Engineer: The target is a GIY-YIG domain-containing protein: MAKPWFVYILHCSDDSLYTGITTNIERRLLEHNQGGVKSAKYTRNRLPVKMVHHEQCQCRSSATKREMAIKKLTKKKKLQLIAAS

The starting binder is a nanobody: EVQLVESGGGVVQPGGSLRLSCAASGFTLSDHLLYWYRQAAGIERELIASIIGDTLYDYVDSVKGRFTISRDNSENTMYLQMNSLRAEDTGLYYCASQEKSSVITLRGVEKYWGQGTLVTVSS

Here is the predicted structure of the unmutated complex.
Amino acid sequence: MAKPWFVYILHCSDDSLYTGITTNIERRLLEHNQGGVKSAKYTRNRLPVKMVHHEQCQCRSSATKREMAIKKLTKKKKLQLIAAS
Amino acid sequence: EVQLVESGGGVVQPGGSLRLSCAASGFTLSDHLLYWYRQAAGIERELIASIIGDTLYDYVDSVKGRFTISRDNSENTMYLQMNSLRAEDTGLYYCASQEKSSVITLRGVEKYWGQGTLVTVSS
């Protein structure tokens, strides 16, 4: 069975929102909050981060496409997406 | 045990104001996504305001500029200040919350609901 892909949104300590993809939500959240080499440059200085949204996608390609779509949303549309979760 | 209890609903004339309260127990408000919903007769429950973060607030267009969502962490209570009320604002108002996930088990975090408080704007 192929591994699921997820797109997710994190709420950062500076009140910003970060969008990413992963195959494992729990591992990725821990990696971000550890702040080491496996974290993201954006979130490293904005810890702690908390997950406020995630969606399962069929494959990496669809997750990447969804990630790009979410990044293009206005702040208002992102907040609406998070509220619908 | 998470509990949300709304209060402050009532009957008000058009143009009037009401302040709704949502007292939370069993969790810290700043750890949750916070919402107000309303439901008019024959209509689906509508999200009208949200607090996602300290500066991340949203409102549906029909209430923007008239309603203000806020929270008081010292009282662990969320508020909805409703000004310039109109007949179409009549309905049952619910507060809701959803935990921001910092834990490993992410299984679609359950949304918690209050019982609702009735707001009637009579002409």

Where do they meet?

Analyst: On a surface of target helices and strands. With residues numbered sequentially along each chain, CDR1 meets the target's Lys50, Val52, Ile82 and Ala83, CDR2 lies around Asp15, Lys76 and Leu79, and CDR3 runs beside Met51. All structures and binding outcomes here are computed predictions, not measurements.

Engineer: How would Ser101→Leu with Ile104→Lys change the binder's engagement?

Analyst: The pair strengthens predicted engagement and becomes the current lead. In CDR3, Leu101 keeps serine's backbone hydrogen bond to target Met51 and adds packing against it, while Lys104 gives up isoleucine's contact with target Glu26. The added nonpolar contact may help, but neither substitution is tested alone.

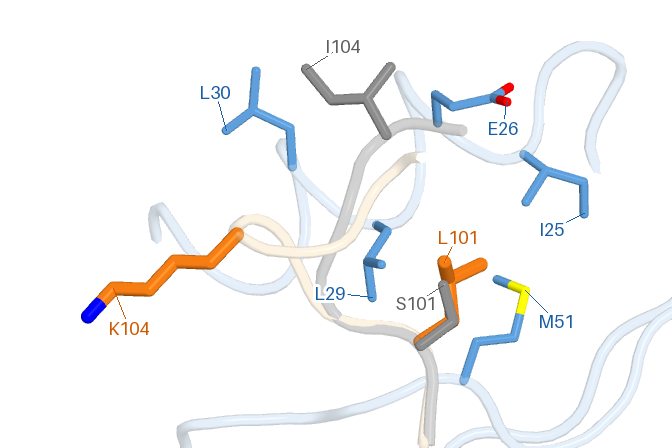
Ser101→Leu and Ile104→Lys near target Glu26 and Met51, with old side chains gray, new ones orange and target residues blue. Only one of the repeated predictions is pictured each time, with dashes for its possible hydrogen bonds; only those that persist from model to model count as bonds in the text.

Engineer: I need a binder at least as good as the current lead. Does Ser102→Gly clear that bar?

Analyst: Yes, it is predicted to match the lead, which stays. This CDR3 serine only grazes target Leu29, and glycine grazes Leu29 and Lys50, so there seems little to lose.

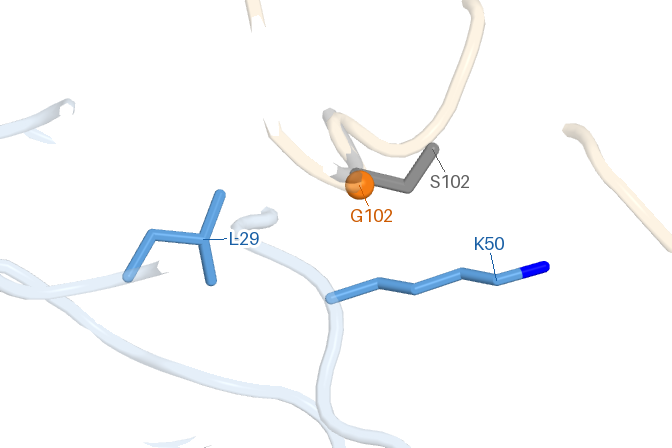
Ser102→Gly beside target Leu29 and Lys50.

Engineer: Does Val109→Leu improve, impair or maintain binding?

Analyst: It likely improves binding in the model, and is carried forward. Valine at this CDR3 position has no steady contact, whereas leucine, one carbon longer, reaches target Val52 and His54. That reach plausibly explains the gain. Elsewhere, binder Gln98 gains a hydrogen bond to the target's Ser85 backbone, and binder Leu33 loses target Ile82.

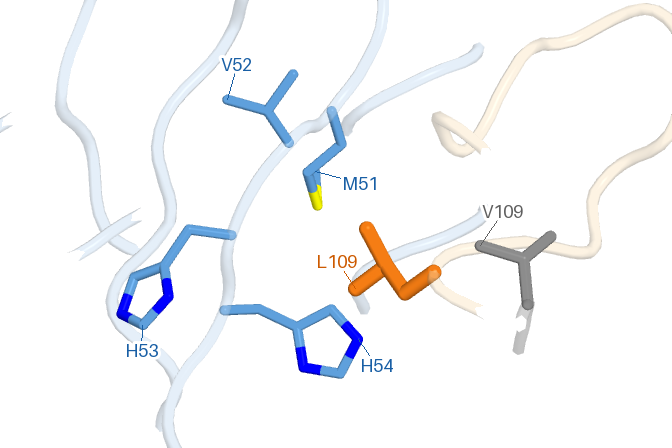
Val109→Leu near target Val52 and His54, with the old binder laid onto the new pose.

Engineer: Does Leu33→Ile with Tyr57→Ile bring stronger binding?

Analyst: Yes, stronger binding is predicted, and both join the current lead. CDR1 residue 33 rests against target Val52 either way, and CDR2 residue 57 remains marginal, near target Leu79. Binder Ile52, Asp58 and Leu109 gain packing against target His11, Lys76 and His53, respectively, while the Gln98 bond disappears. The benefit may be an indirect settling of the interface.

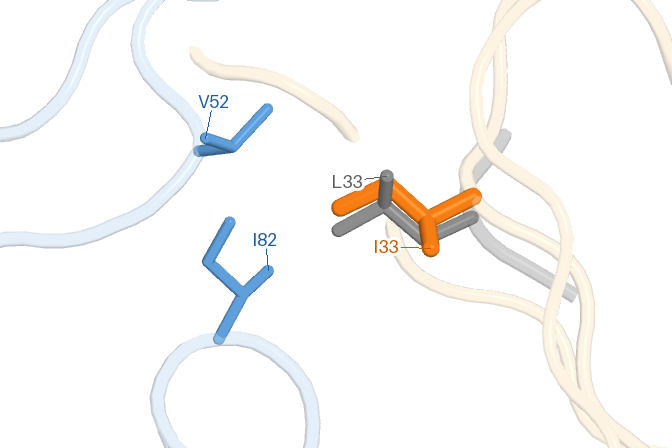
Leu33→Ile near target Val52 and Ile82.

Engineer: Suppose someone swaps in Tyr35→Gly and Gly53→His. Is that an upgrade?

Analyst: No, a large predicted downgrade. Removing the CDR1 tyrosine ring ends its packing against target Ala83. In CDR2, His53 presses against target His11 and Asp15, which glycine only brushes, and hydrogen-bonds to Asp15. Other contacts also form, but binder Asp61 loses a salt bridge to target Lys76. Either the missing ring or crowding at 53 could be responsible.

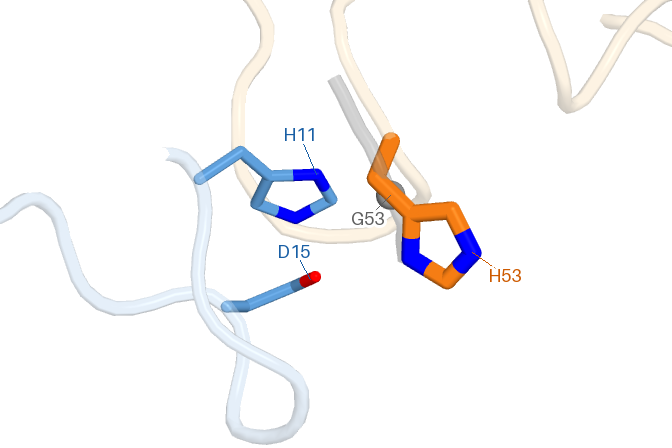
Gly53→His beside target His11 and Asp15.

Engineer: Does Ile33→Arg leave binding intact?

Analyst: No, it severely impairs predicted binding. Isoleucine sits against target Val52, while the arginine variant cannot be placed reliably, so its contacts are unknown. A long, charged side chain probably suits that nonpolar spot poorly.

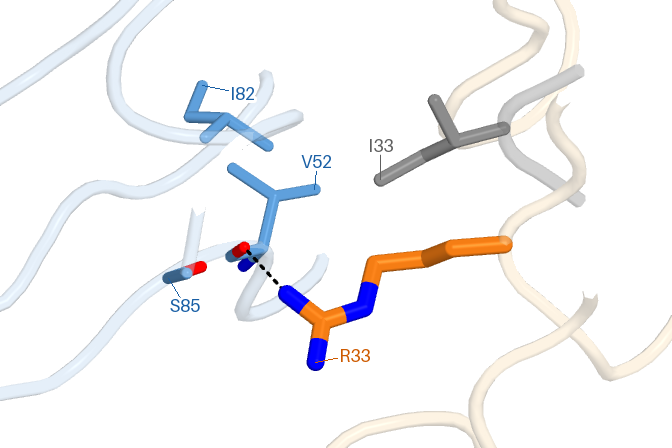
Ile33→Arg with target Val52, Ile82 and Ser85.

Engineer: How would Thr55→Asn with Leu109→Asp change engagement?

Analyst: It weakens modelled engagement. In CDR2, Asn55 keeps threonine's hydrogen bonds to target Asp15 and adds packing there. Asp109, however, loses leucine's hold on target Val52 and His53, making the exchange of a hydrophobic side chain for a short, charged one the likelier cause.

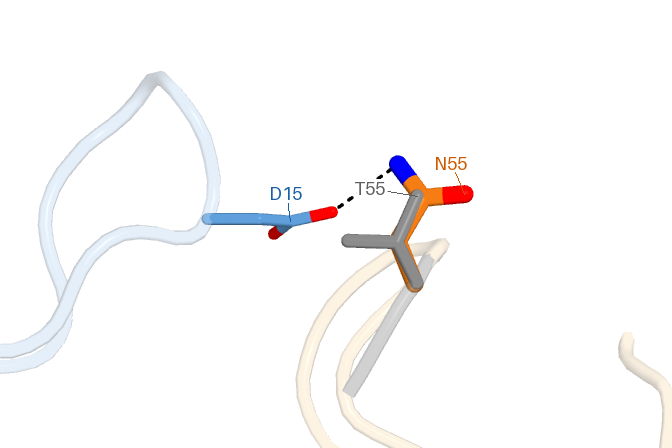
Thr55→Asn beside target Asp15.

Engineer: Is Val103→Met at least as good as the current lead?

Analyst: Yes, a predicted match, though it is not carried forward. This CDR3 valine lies against Leu29, Leu30 and Asn33 on a target helix. Methionine keeps both leucine contacts, which may be what matters here.

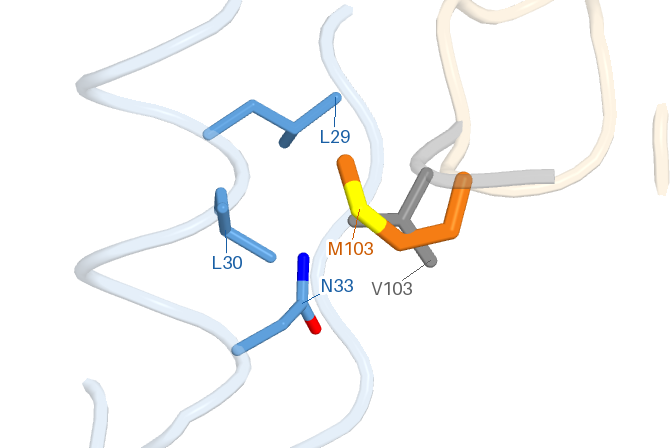
Val103→Met against target Leu29, Leu30 and Asn33.

Engineer: What is your estimate for Ile33→Phe with Asp54→Lys?

Analyst: It is expected to impair binding greatly. Phe33 keeps target Val52 and adds Ile82. In CDR2, Lys54 keeps the backbone hydrogen bond to target Asp15 and removes a pairing of like charges. Those changes look favorable and do not explain the result. Losses elsewhere may contribute: binder Asp61 parts from target Lys76, and binder Ser102 from target Lys50.

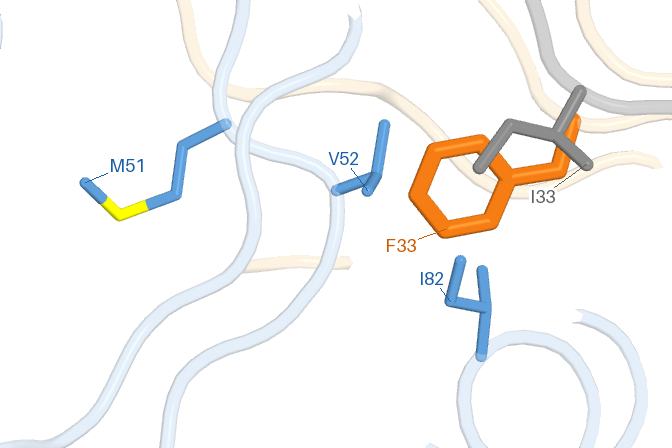
Ile33→Phe near target Met51, Val52 and Ile82.

Engineer: Does Gly53→Glu bring stronger binding?

Analyst: No, predicted binding weakens sharply. Like glycine, glutamate hardly meets target His11 and Asp15, but neighboring binder Ile52 loses target Ile82. The loop may need glycine's small size or backbone freedom, and another negative charge near Asp15 could add a cost.

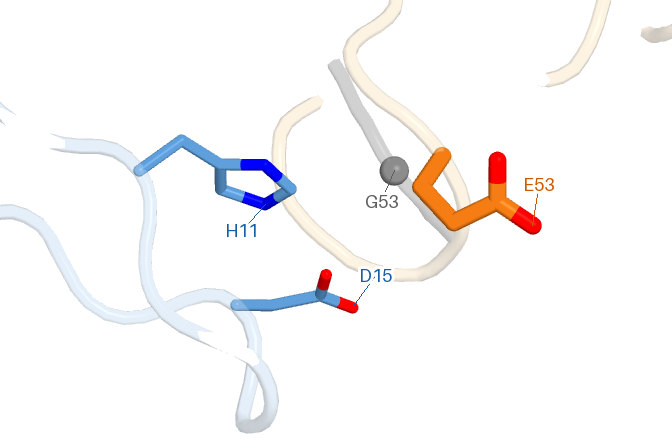
Gly53→Glu beside target His11 and Asp15.

Engineer: Would Gly53→Pro with Lys111→Arg be an upgrade?

Analyst: No, the prediction is a large downgrade. In the current lead, CDR3's Lys111 hydrogen-bonds to the target's Ala83 backbone, but this variant has no dependable pose to compare. Rigid proline at 53 is a reasonable suspect given the previous step, although arginine cannot be cleared.

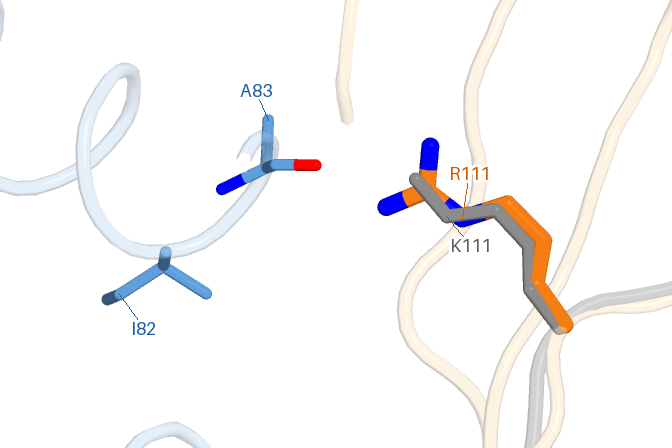
Lys111→Arg near target Ile82 and Ala83, with the variant laid onto the earlier design's pose.

Engineer: Does Leu109→Pro leave binding intact?

Analyst: No, it impairs computed binding. Leucine's packing against target Val52 and His53 gives way to a faint touch on His54, and binder Leu101 loses target Leu29. Proline probably lacks the reach, and may also reshape CDR3.

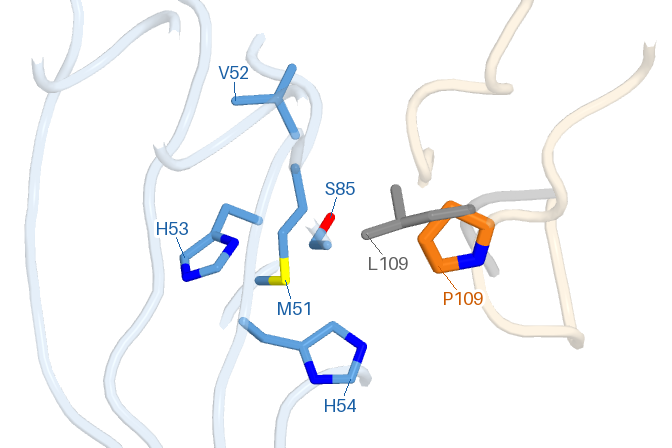
Leu109→Pro near target Val52, His53 and His54.

Engineer: What would Asp54→Tyr with Leu109→Val do to engagement?

Analyst: The pair is predicted to weaken it. Tyr54 retains the backbone bond to target Asp15, but Val109 loses target Val52 and His53, and two other CDR3 contacts lapse. This agrees with leucine's earlier advantage over valine, though tyrosine may contribute.

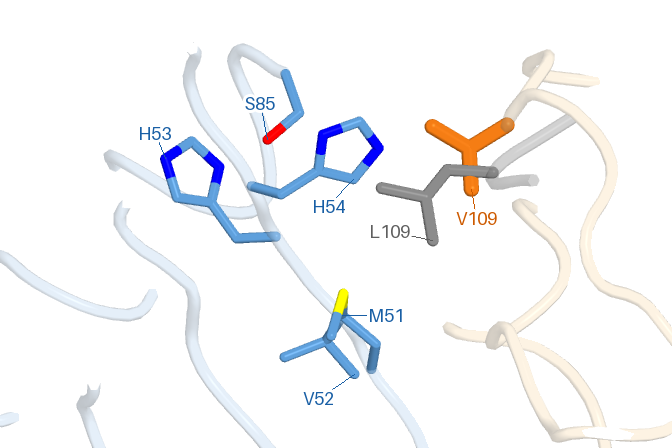
Leu109→Val near target Val52, His53 and His54.

Engineer: Does Ile52→Leu with Thr55→Ser meet the bar set by the current lead?

Analyst: Yes, it matches in the model, and the lead stays. In CDR2, Leu52 keeps target His11 and Leu79 but loses Ile82, while Ser55 preserves both hydrogen bonds to target Asp15. Retaining a hydrophobic side chain and a hydroxyl appears sufficient.

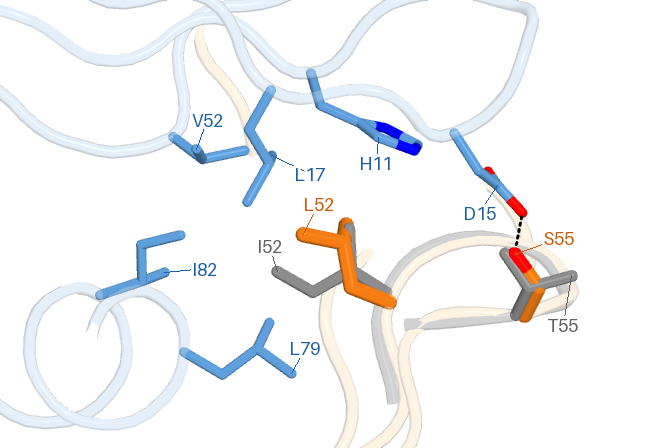
Ile52→Leu and Thr55→Ser among target His11, Asp15, Leu79 and Ile82.

Engineer: Would Leu56→Asn with Asp58→Gln improve, impair or maintain binding?

Analyst: It is expected to maintain binding, so the lead is unchanged. Asn56 keeps most of leucine's packing and adds hydrogen bonds to target Asp15 and Lys75. Gln58 exchanges the salt bridge with target Lys76 for a hydrogen bond to Gln80. These CDR2 gains and losses may cancel.

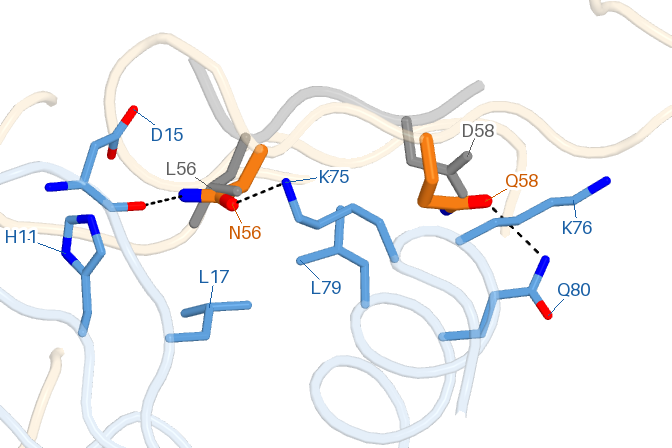
Leu56→Asn and Asp58→Gln among target Asp15, Lys75, Lys76 and Gln80.

Engineer: Does Asp54→Glu bring stronger binding?

Analyst: No, predicted binding matches the current lead, which stays. The backbone bond to target Asp15 persists, as it needs no particular side chain. The two negative charges are no longer close, but that brings no evident benefit.

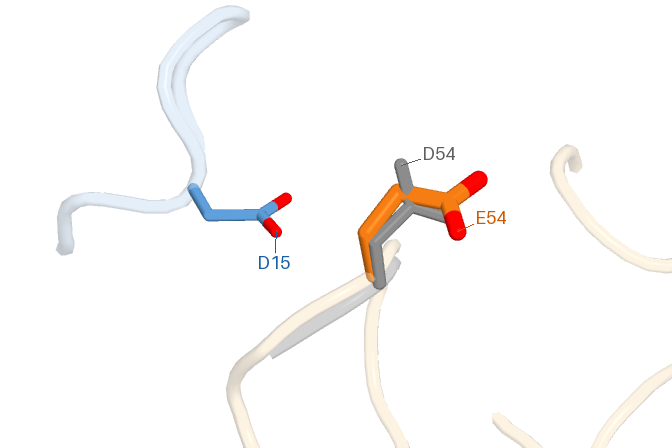
Asp54→Glu beside target Asp15.

Engineer: Which design ranks best overall?

Analyst: The one carrying Leu33→Ile, Tyr57→Ile, Ser101→Leu, Ile104→Lys and Val109→Leu. It has a confidently modelled interface and far better predicted binding than the start: EVQLVESGGGVVQPGGSLRLSCAASGFTLSDHILYWYRQAAGIERELIASIIGDTLIDYVDSVKGRFTISRDNSENTMYLQMNSLRAEDTGLYYCASQEKLSVKTLRGLEKYWGQGTLVTVSS

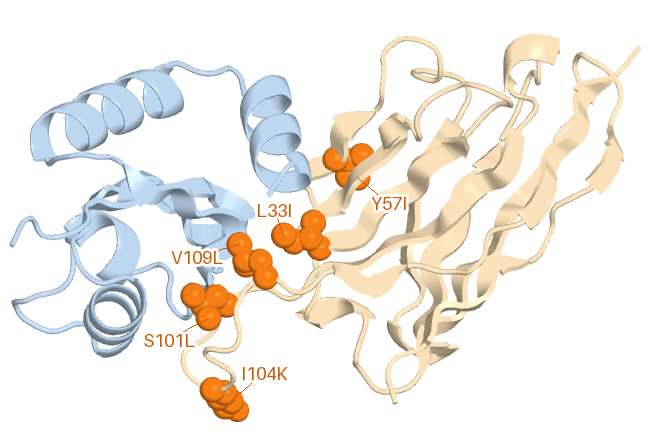
The final complex, with the target pale blue, the binder pale orange and side chains that differ from the start as orange spheres.

Engineer: What does this target want from a binder?

Analyst: The predictions favor medium-sized hydrophobic side chains around target Met51, Val52 and His53. Binder Leu109 has the clearest support, while Ile33 and Leu101 come from paired substitutions. Binder position 103 covers target Leu29 and Leu30 with either valine or methionine, and position 52 meets Leu79 with isoleucine or leucine.

Binder positions 54 and 55 supply hydrogen bonds to target Asp15, and Asp58 and framework Asp61 pair with target Lys76, although neutral polar residues at 56 and 58 together do about as well. The predictions also favor keeping binder Gly53 and, less certainly, Tyr35. They argue against shorter side chains or proline at 109, and against arginine, and possibly aromatic bulk, at 33.